A binder for this site on CheW, a chemotaxis protein from Bacillota, must cover nonpolar side chains on strands and loops while accommodating the charges and backbone groups around them. Burying a hydrocarbon surface is generally favorable, but stripping water from a polar group is costly unless a new partner takes its place.

The target sequence is: MTLDTANQYVEFGMGQEQYAIPIQDIHEIIRVQEITRLPHTPAFVEGVINLRGKIVPVISLRKRFGFEDIPLTKRTRIIVINRQDEKVGVLVDHVNKVVRIHDMQAPPERLGTLNGTFFEGIGKSDNGLVSVLKLEHLFEEAGS

The starting binder, a 94-residue miniprotein, is: DRFDRVLRFIARLFGLSKKELKKLRKFYKIFAKETGKPTEGQEGFNLTVKFLIILLYYVAKNGITPKVFFSKGKKHQKDFEKKVKKYGKEVKKQ

A model of the two together, with the target as the first chain:
Amino acid sequence: MTLDTANQYVEFGMGQEQYAIPIQDIHEIIRVQEITRLPHTPAFVEGVINLRGKIVPVISLRKRFGFEDIPLTKRTRIIVINRQDEKVGVLVDHVNKVVRIHDMQAPPERLGTLNGTFFEGIGKSDNGLVSVLKLEHLFEEAGS
Amino acid sequence: DRFDRVLRFIARLFGLSKKELKKLRKFYKIFAKETGKPTEGQEGFNLTVKFLIILLYYVAKNGITPKVFFSKGKKHQKDFEKKVKKYGKEVKKQ
């Protein structure tokens, strides 16, 4: 149980790209519920949700990465992550499954147009190549 | 504590120091006290959202950033405190 969870990730997608977050960083995965917008915040901040009486901010990973925005679908999910005693929801196109990742390599300085600092590494799952996210910089305004 | 997580998120988003976060918390507590509304459950969510909207609009309308407001904007902070008390009383009357 313990060693297996250390190598386990939740794999999710945006467009044709596959990403992963360590399973231990995830509090829960929920379907999209109504997001209350906050004015005058960076575009990647969708707003906040009421998760069983807790206020959880939600960001759009597509907007954070500068991808084209798309309409929400029935497959859209919010991955609620724990980060240093914070809960933040991350809006993603869909969630695949729990995977193990092998052959992890350091990210290049750039992964396409994205700064490599968003990534812990690039690895292999049974579904192919997957980019493992580094959560530290996702929630900061660009150019901070 | 349920409101505190979103206040910490706002602080990180705008680069506020721990001292500046304390000021943000103070304003929230003033607003909550003036409304007399619960800070838990759905009503607590609504209260916190209203506070954040009031703050973000105030800062934008005055042509400054949240960082400038909390770090150097003492005149704006005093003005905002008055507005927060006034808005809280209006919410309480409803």

The binder meets the target through helices 1 and 3. Each round makes one edit to the parent sequence, meaning the best design so far. All structures and binding effects described here are predicted by computation, and none is measured at the bench.

## Round 1: R12E

Binder Arg12, in helix 1, hydrogen-bonds to target Gln84 and lies near the like charge of Arg83. Computed against the parent sequence, R12E is negative for binding, so Arg12 stays. The glutamate forms a salt bridge with target Arg83 but approaches Glu86, and binder Arg8 loses its hydrogen bond to the backbone of target Asp85. Reversing the charge apparently trades one repulsion for another.

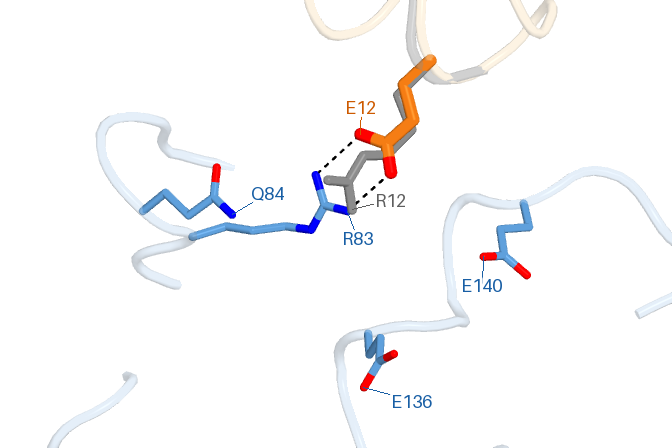
R12E is shown with the old side chain in gray, the new one in orange, and target Arg83, Gln84, Glu136 and Glu140 in blue. Only one of the repeated predictions is pictured each time, with dashes for its possible hydrogen bonds; a bond that most other predictions lack is treated as absent in the text.

## Round 2: F14Y

Binder Phe14, also in helix 1, rests against target Thr41 and Pro42. Once F14Y is in the sequence, predicted affinity is essentially unchanged. Tyrosine contacts target Pro42 and Glu141 and hydrogen-bonds to the His40 backbone. That bond may only repay the cost of taking the hydroxyl out of water. Phe14 is retained.

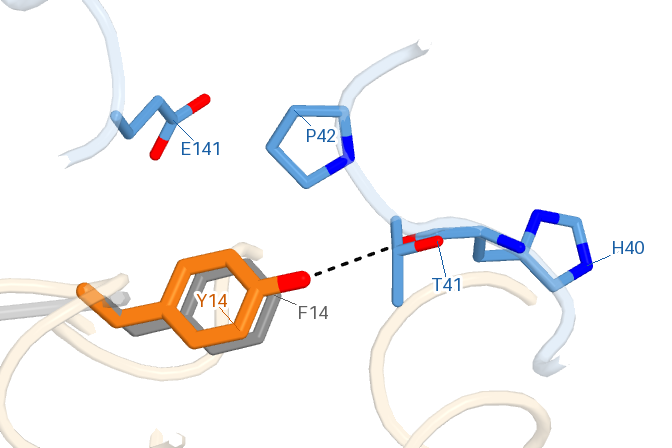
F14Y is shown with target His40, Thr41, Pro42 and Glu141.

## Round 3: L56H

Binder Leu56, in helix 3, only grazes the target loop from Leu38 to Thr41. If L56H is applied, binding is expected to fall sharply, and the edit is dropped. The variant has no reliable bound structure, so contacts cannot explain the loss. Possibly the polar ring suits this space less well than leucine does.

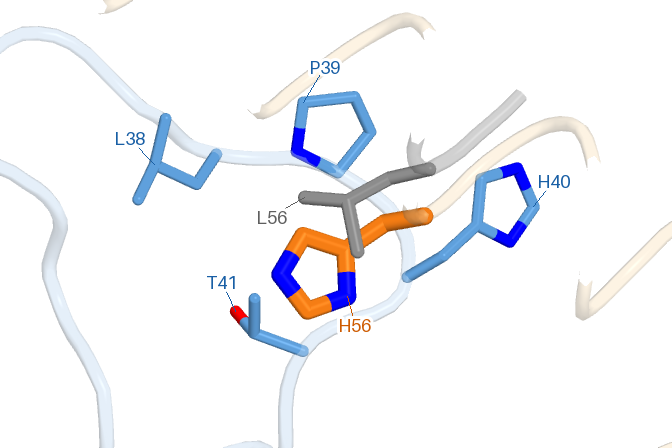
L56H appears beside target Leu38, Pro39, His40 and Thr41.

## Round 4: F9H

Binder Phe9, in helix 1, lies against target Pro57, Val88 and Phe139. Built from the parent sequence, the F9H variant is predicted to be much the weaker binder, and its placement is uncertain. Histidine is aromatic but smaller and more polar, probably a poor match for this hydrocarbon patch. Phe9 stays.

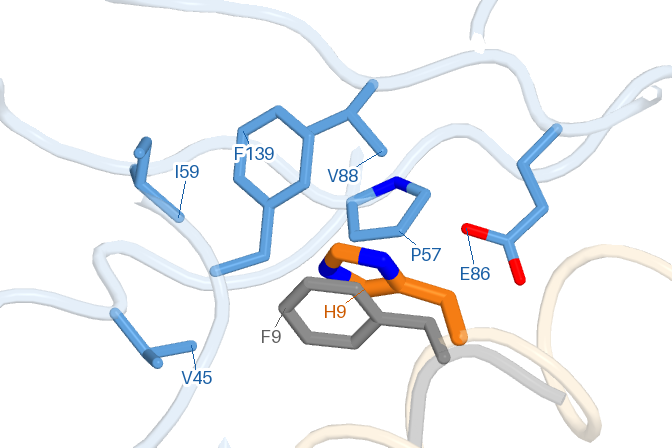
F9H, laid onto the parent's pose, is shown with target Val45, Pro57, Ile59, Glu86, Val88 and Phe139.

## Round 5: F9M

F9M replaces the same binder ring, on target Pro57, Val88 and Phe139, with a flexible nonpolar chain. The prediction is that it renders the binder far less potent, again without a dependable bound arrangement. Together, the two substitutions suggest that the patch needs both the hydrophobicity and the broad, rigid shape of phenylalanine, which is kept.

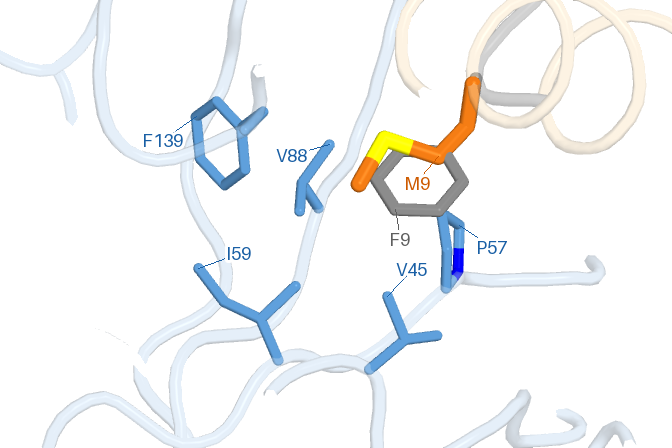
F9M is shown among target Val45, Pro57, Ile59, Val88 and Phe139.

## Round 6: F14V

F14V puts a short, branched side chain where binder Phe14 meets target Thr41 and Pro42. As modelled, the variant probably binds far less strongly, and it is set aside. No trustworthy complex emerges. Valine may fail to reach the loop that phenylalanine and tyrosine both contact, and it is generally less suited to a helix.

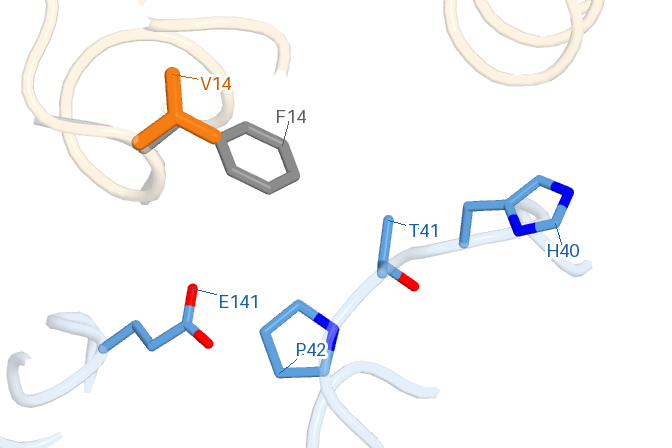
F14V appears with target His40, Thr41, Pro42 and Glu141.

## Round 7: Q42H

Binder Gln42, in helix 3, hydrogen-bonds to target Asn50. Computed against the parent sequence, Q42H is about flat for binding, so Gln42 remains. Histidine only brushes Asn50, which suggests that the original bond contributes little, perhaps because water can satisfy the same groups.

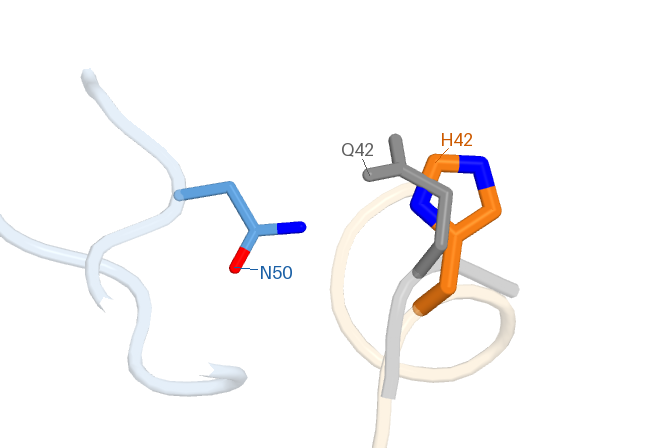
Q42H is shown next to target Asn50.

## Round 8: F45L

Binder Phe45, in helix 3, spans target Thr36, Val48, Ile49, Asn50 and Ile55. With F45L in the sequence, predicted affinity is much lower. Leucine still reaches Val48, Asn50 and Ile55 but loses Thr36 and Ile49. Since both side chains are nonpolar, incomplete coverage of the surface is the likely cause. Phe45 is kept.

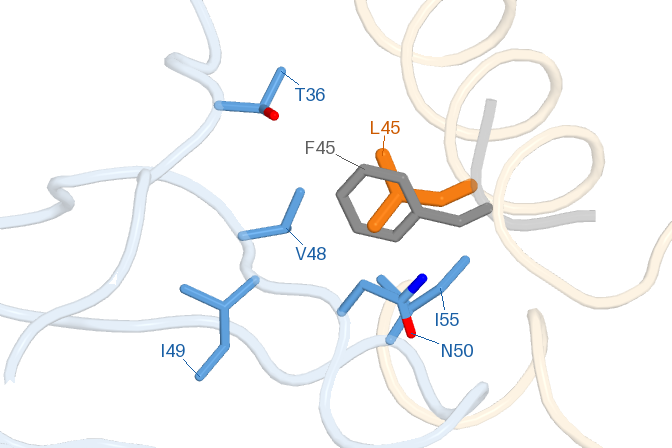
F45L is shown with target Thr36, Val48, Ile49, Asn50 and Ile55.

## Round 9: F14Q

F14Q exchanges the binder ring on target Thr41 and Pro42 for a polar amide. If it is applied, binding is expected to go down, so the parent sequence stands. Glutamine gives up that packing and makes only glancing contact with target Glu141. Alongside tyrosine and valine, this result points to a preference for an aromatic ring.

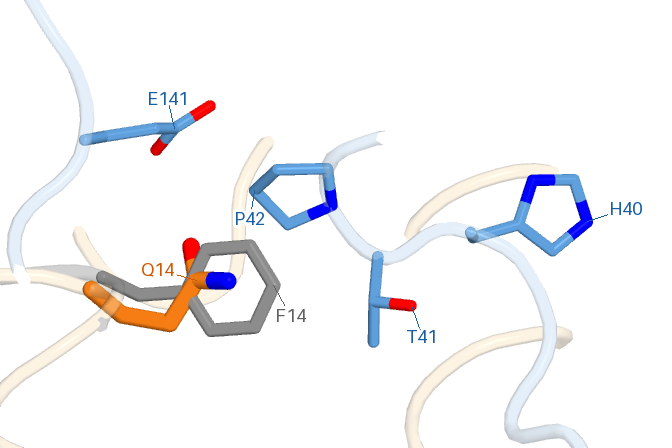
F14Q appears beside target His40, Thr41, Pro42 and Glu141.

## Round 10: G41T

Gly41, in a binder loop, lies just within reach of target Asn50 and Gly53. The G41T variant is modelled as a weaker binder than its parent and is not carried forward. Threonine makes no lasting target contact, leaving the loss unexplained at the interface. The loop may need a backbone conformation that glycine adopts more easily.

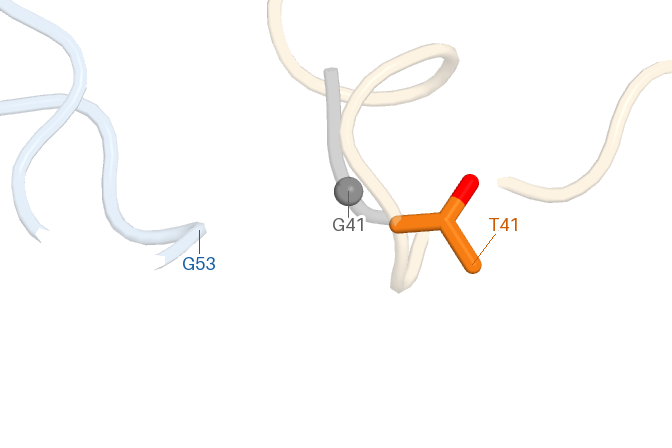
G41T is shown with target Gly53.

## Round 11: I53T

Binder Ile53, in helix 3, leans on target Pro39. I53T is predicted to make the binder more potent, and it enters the parent sequence. Threonine also leans on Pro39, so the contacts offer no clear reason. A salt bridge appears between binder Arg12 and target Glu86, but it also appears in several neutral and unfavorable variants and cannot alone explain the gain.

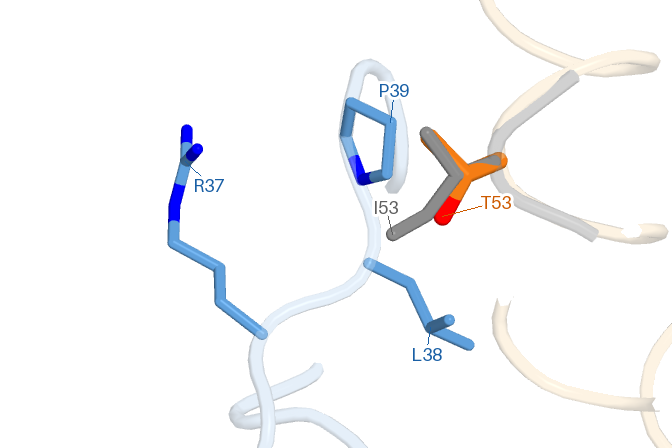
I53T appears with target Arg37, Leu38 and Pro39.

## Round 12: R2N

In the new parent sequence, Arg2 of helix 1 lies against target Lys54. The R2N variant is expected to bind more strongly, and the edit is kept. Asparagine contacts target Lys54 and Ile55 and hydrogen-bonds to the backbone of Gly53 and Ile55. Its short amide seems well placed to pair with the main chain, and removing a positive charge beside a lysine may also help.

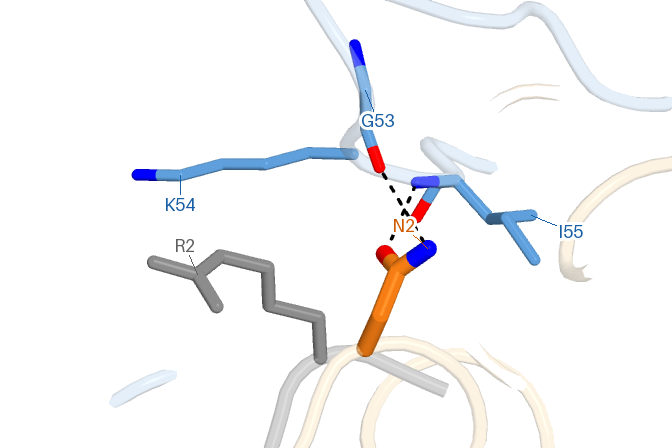
R2N is shown beside target Gly53, Lys54 and Ile55.

## Round 13: R5N

Binder Arg5, one helical turn along, sits near the positive charges of target Lys54 and Lys87. Computed against the parent sequence, R5N is positive for binding and is carried forward. Asparagine fits against both lysines and hydrogen-bonds to the backbone of target Ile55 and Lys87, while binder Asn2 now bonds to Ile55 through its own backbone. The gain probably combines relief of repulsion with new hydrogen bonding.

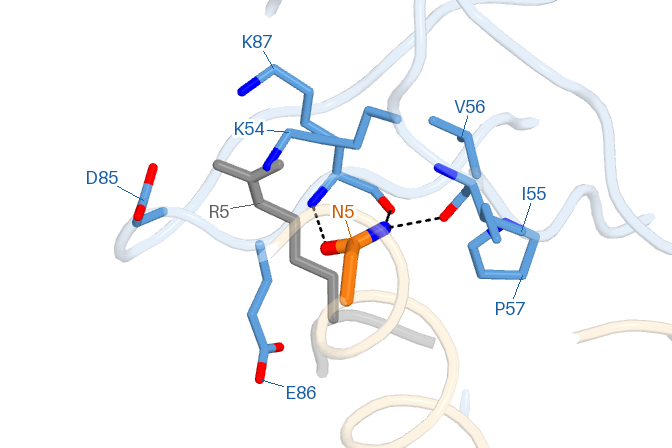
R5N is shown with target Lys54 through Pro57 and Asp85 through Lys87.

## Round 14: L56K

Binder Leu56 now rests on target Pro39. Once L56K is in the sequence, predicted affinity is far lower, so leucine stays. Lysine contacts target His40 and hydrogen-bonds to its backbone, but binder Phe14 loses its packing against target Pro42. As with histidine, a polar group here seems to disturb a nonpolar junction, and the new bond does not compensate.

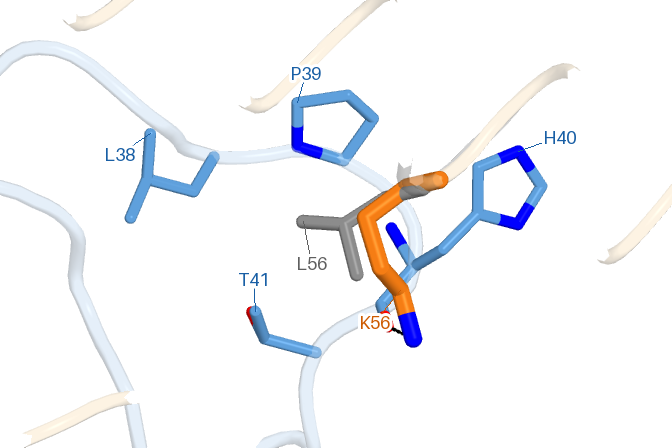
L56K appears with target Leu38, Pro39, His40 and Thr41.

## Round 15: Q42S

Q42S shortens the binder side chain that hydrogen-bonds to target Asn50. If it is applied, computed binding stays roughly flat. Serine scarcely reaches Asn50, and binder Asn2 loses its backbone bond to target Ile55. Like histidine, serine suggests that the Asn50 bond is dispensable. The parent sequence keeps Gln42.

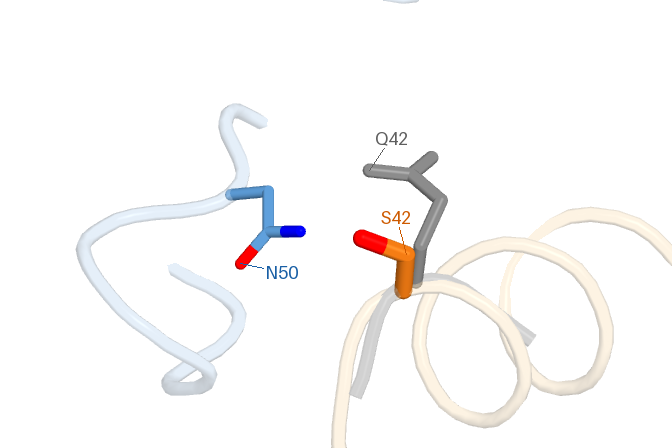
Q42S is shown beside target Asn50.

## Round 16: Y57D

Binder Tyr57, in helix 3, lies across target Pro39 and His40. Built from the parent sequence, the Y57D variant is predicted to be neither clearly stronger nor weaker, and it is not adopted. Aspartate replaces the packing with a hydrogen bond to His40. Either the two interactions have similar value or this position contributes little.

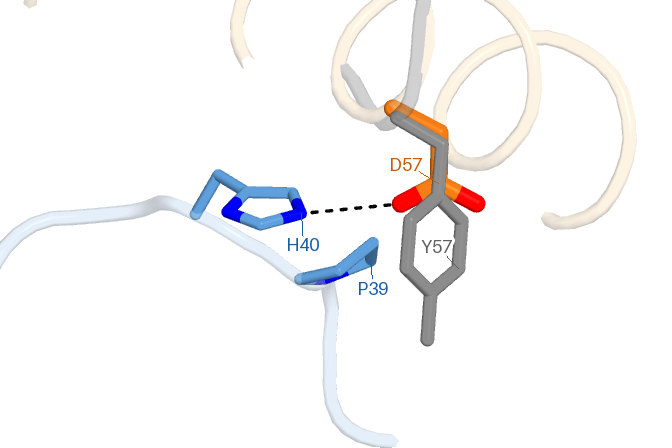
Y57D appears with target Pro39 and His40.

## Round 17: A60N

Binder Ala60, farther along helix 3, touches target His40. A60N is expected to leave the binder about equally potent, so alanine remains. Asparagine touches the same histidine without adding a hydrogen bond, suggesting that there is room for a larger group but little reward for this one.

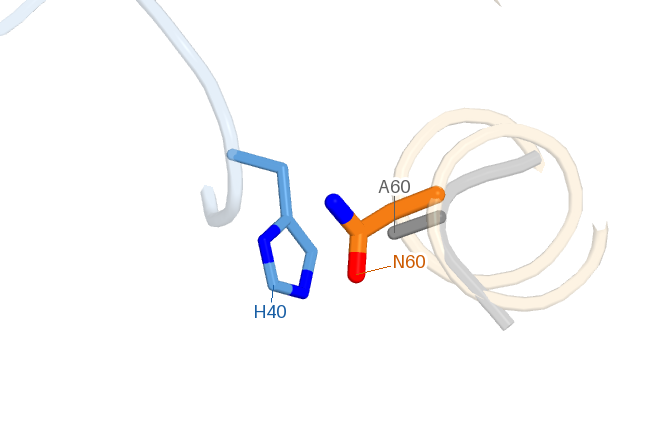
A60N is shown next to target His40.

## Round 18: F14Y

F14Y is now made in a parent sequence whose Phe14 contacts target Pro42 and Glu141. As modelled, the variant probably binds about as strongly, and Phe14 stays. Tyrosine preserves both contacts, although binder Leu56 loses its packing against target Pro39. The ring again appears to matter more than the hydroxyl.

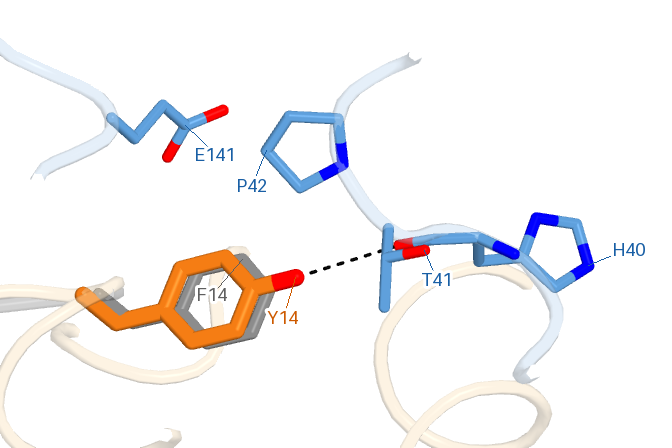
F14Y appears among target His40, Thr41, Pro42 and Glu141.

## What the site favors

The best design of the series carries R2N, R5N and I53T. Its interface is confidently modelled, and it is predicted to bind far better than the starting design.

Its sequence is: DNFDNVLRFIARLFGLSKKELKKLRKFYKIFAKETGKPTEGQEGFNLTVKFLTILLYYVAKNGITPKVFFSKGKKHQKDFEKKVKKYGKEVKKQ

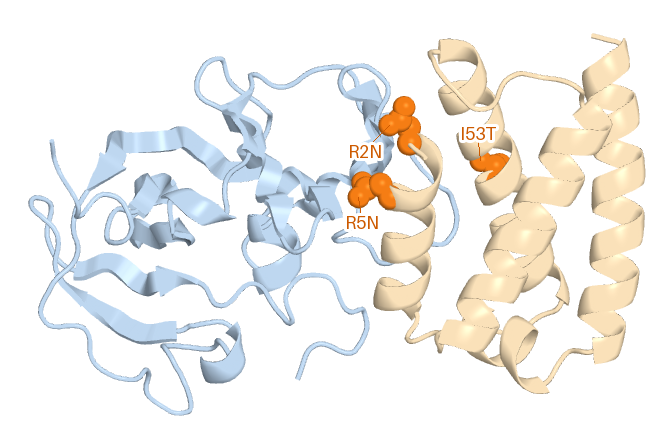
The whole final complex shows the target in pale blue, the binder in pale orange, and the side chains that differ from the start as orange spheres.

The predictions favor an aromatic core on the binder. Phe9 covers target Val45, Pro57, Ile59, Val88 and Phe139, Phe45 covers the surface around target Val48 and Ile55, and phenylalanine or tyrosine at position 14 meets target Pro42. Every smaller or nonaromatic replacement tried at these positions lowers predicted binding.

Around that core, the predictions favor short, neutral amides at binder positions 2 and 5, where they can bond to the target backbone. They also favor threonine over isoleucine at 53, leucine at 56, glycine at 41 and arginine at 12. Binder positions 42, 57 and 60 tolerate the edits tried. The choices to avoid, on these predictions, are trimming the aromatic core, putting histidine or lysine at 56, reversing the charge at 12, and placing arginine beside target Lys54 and Lys87.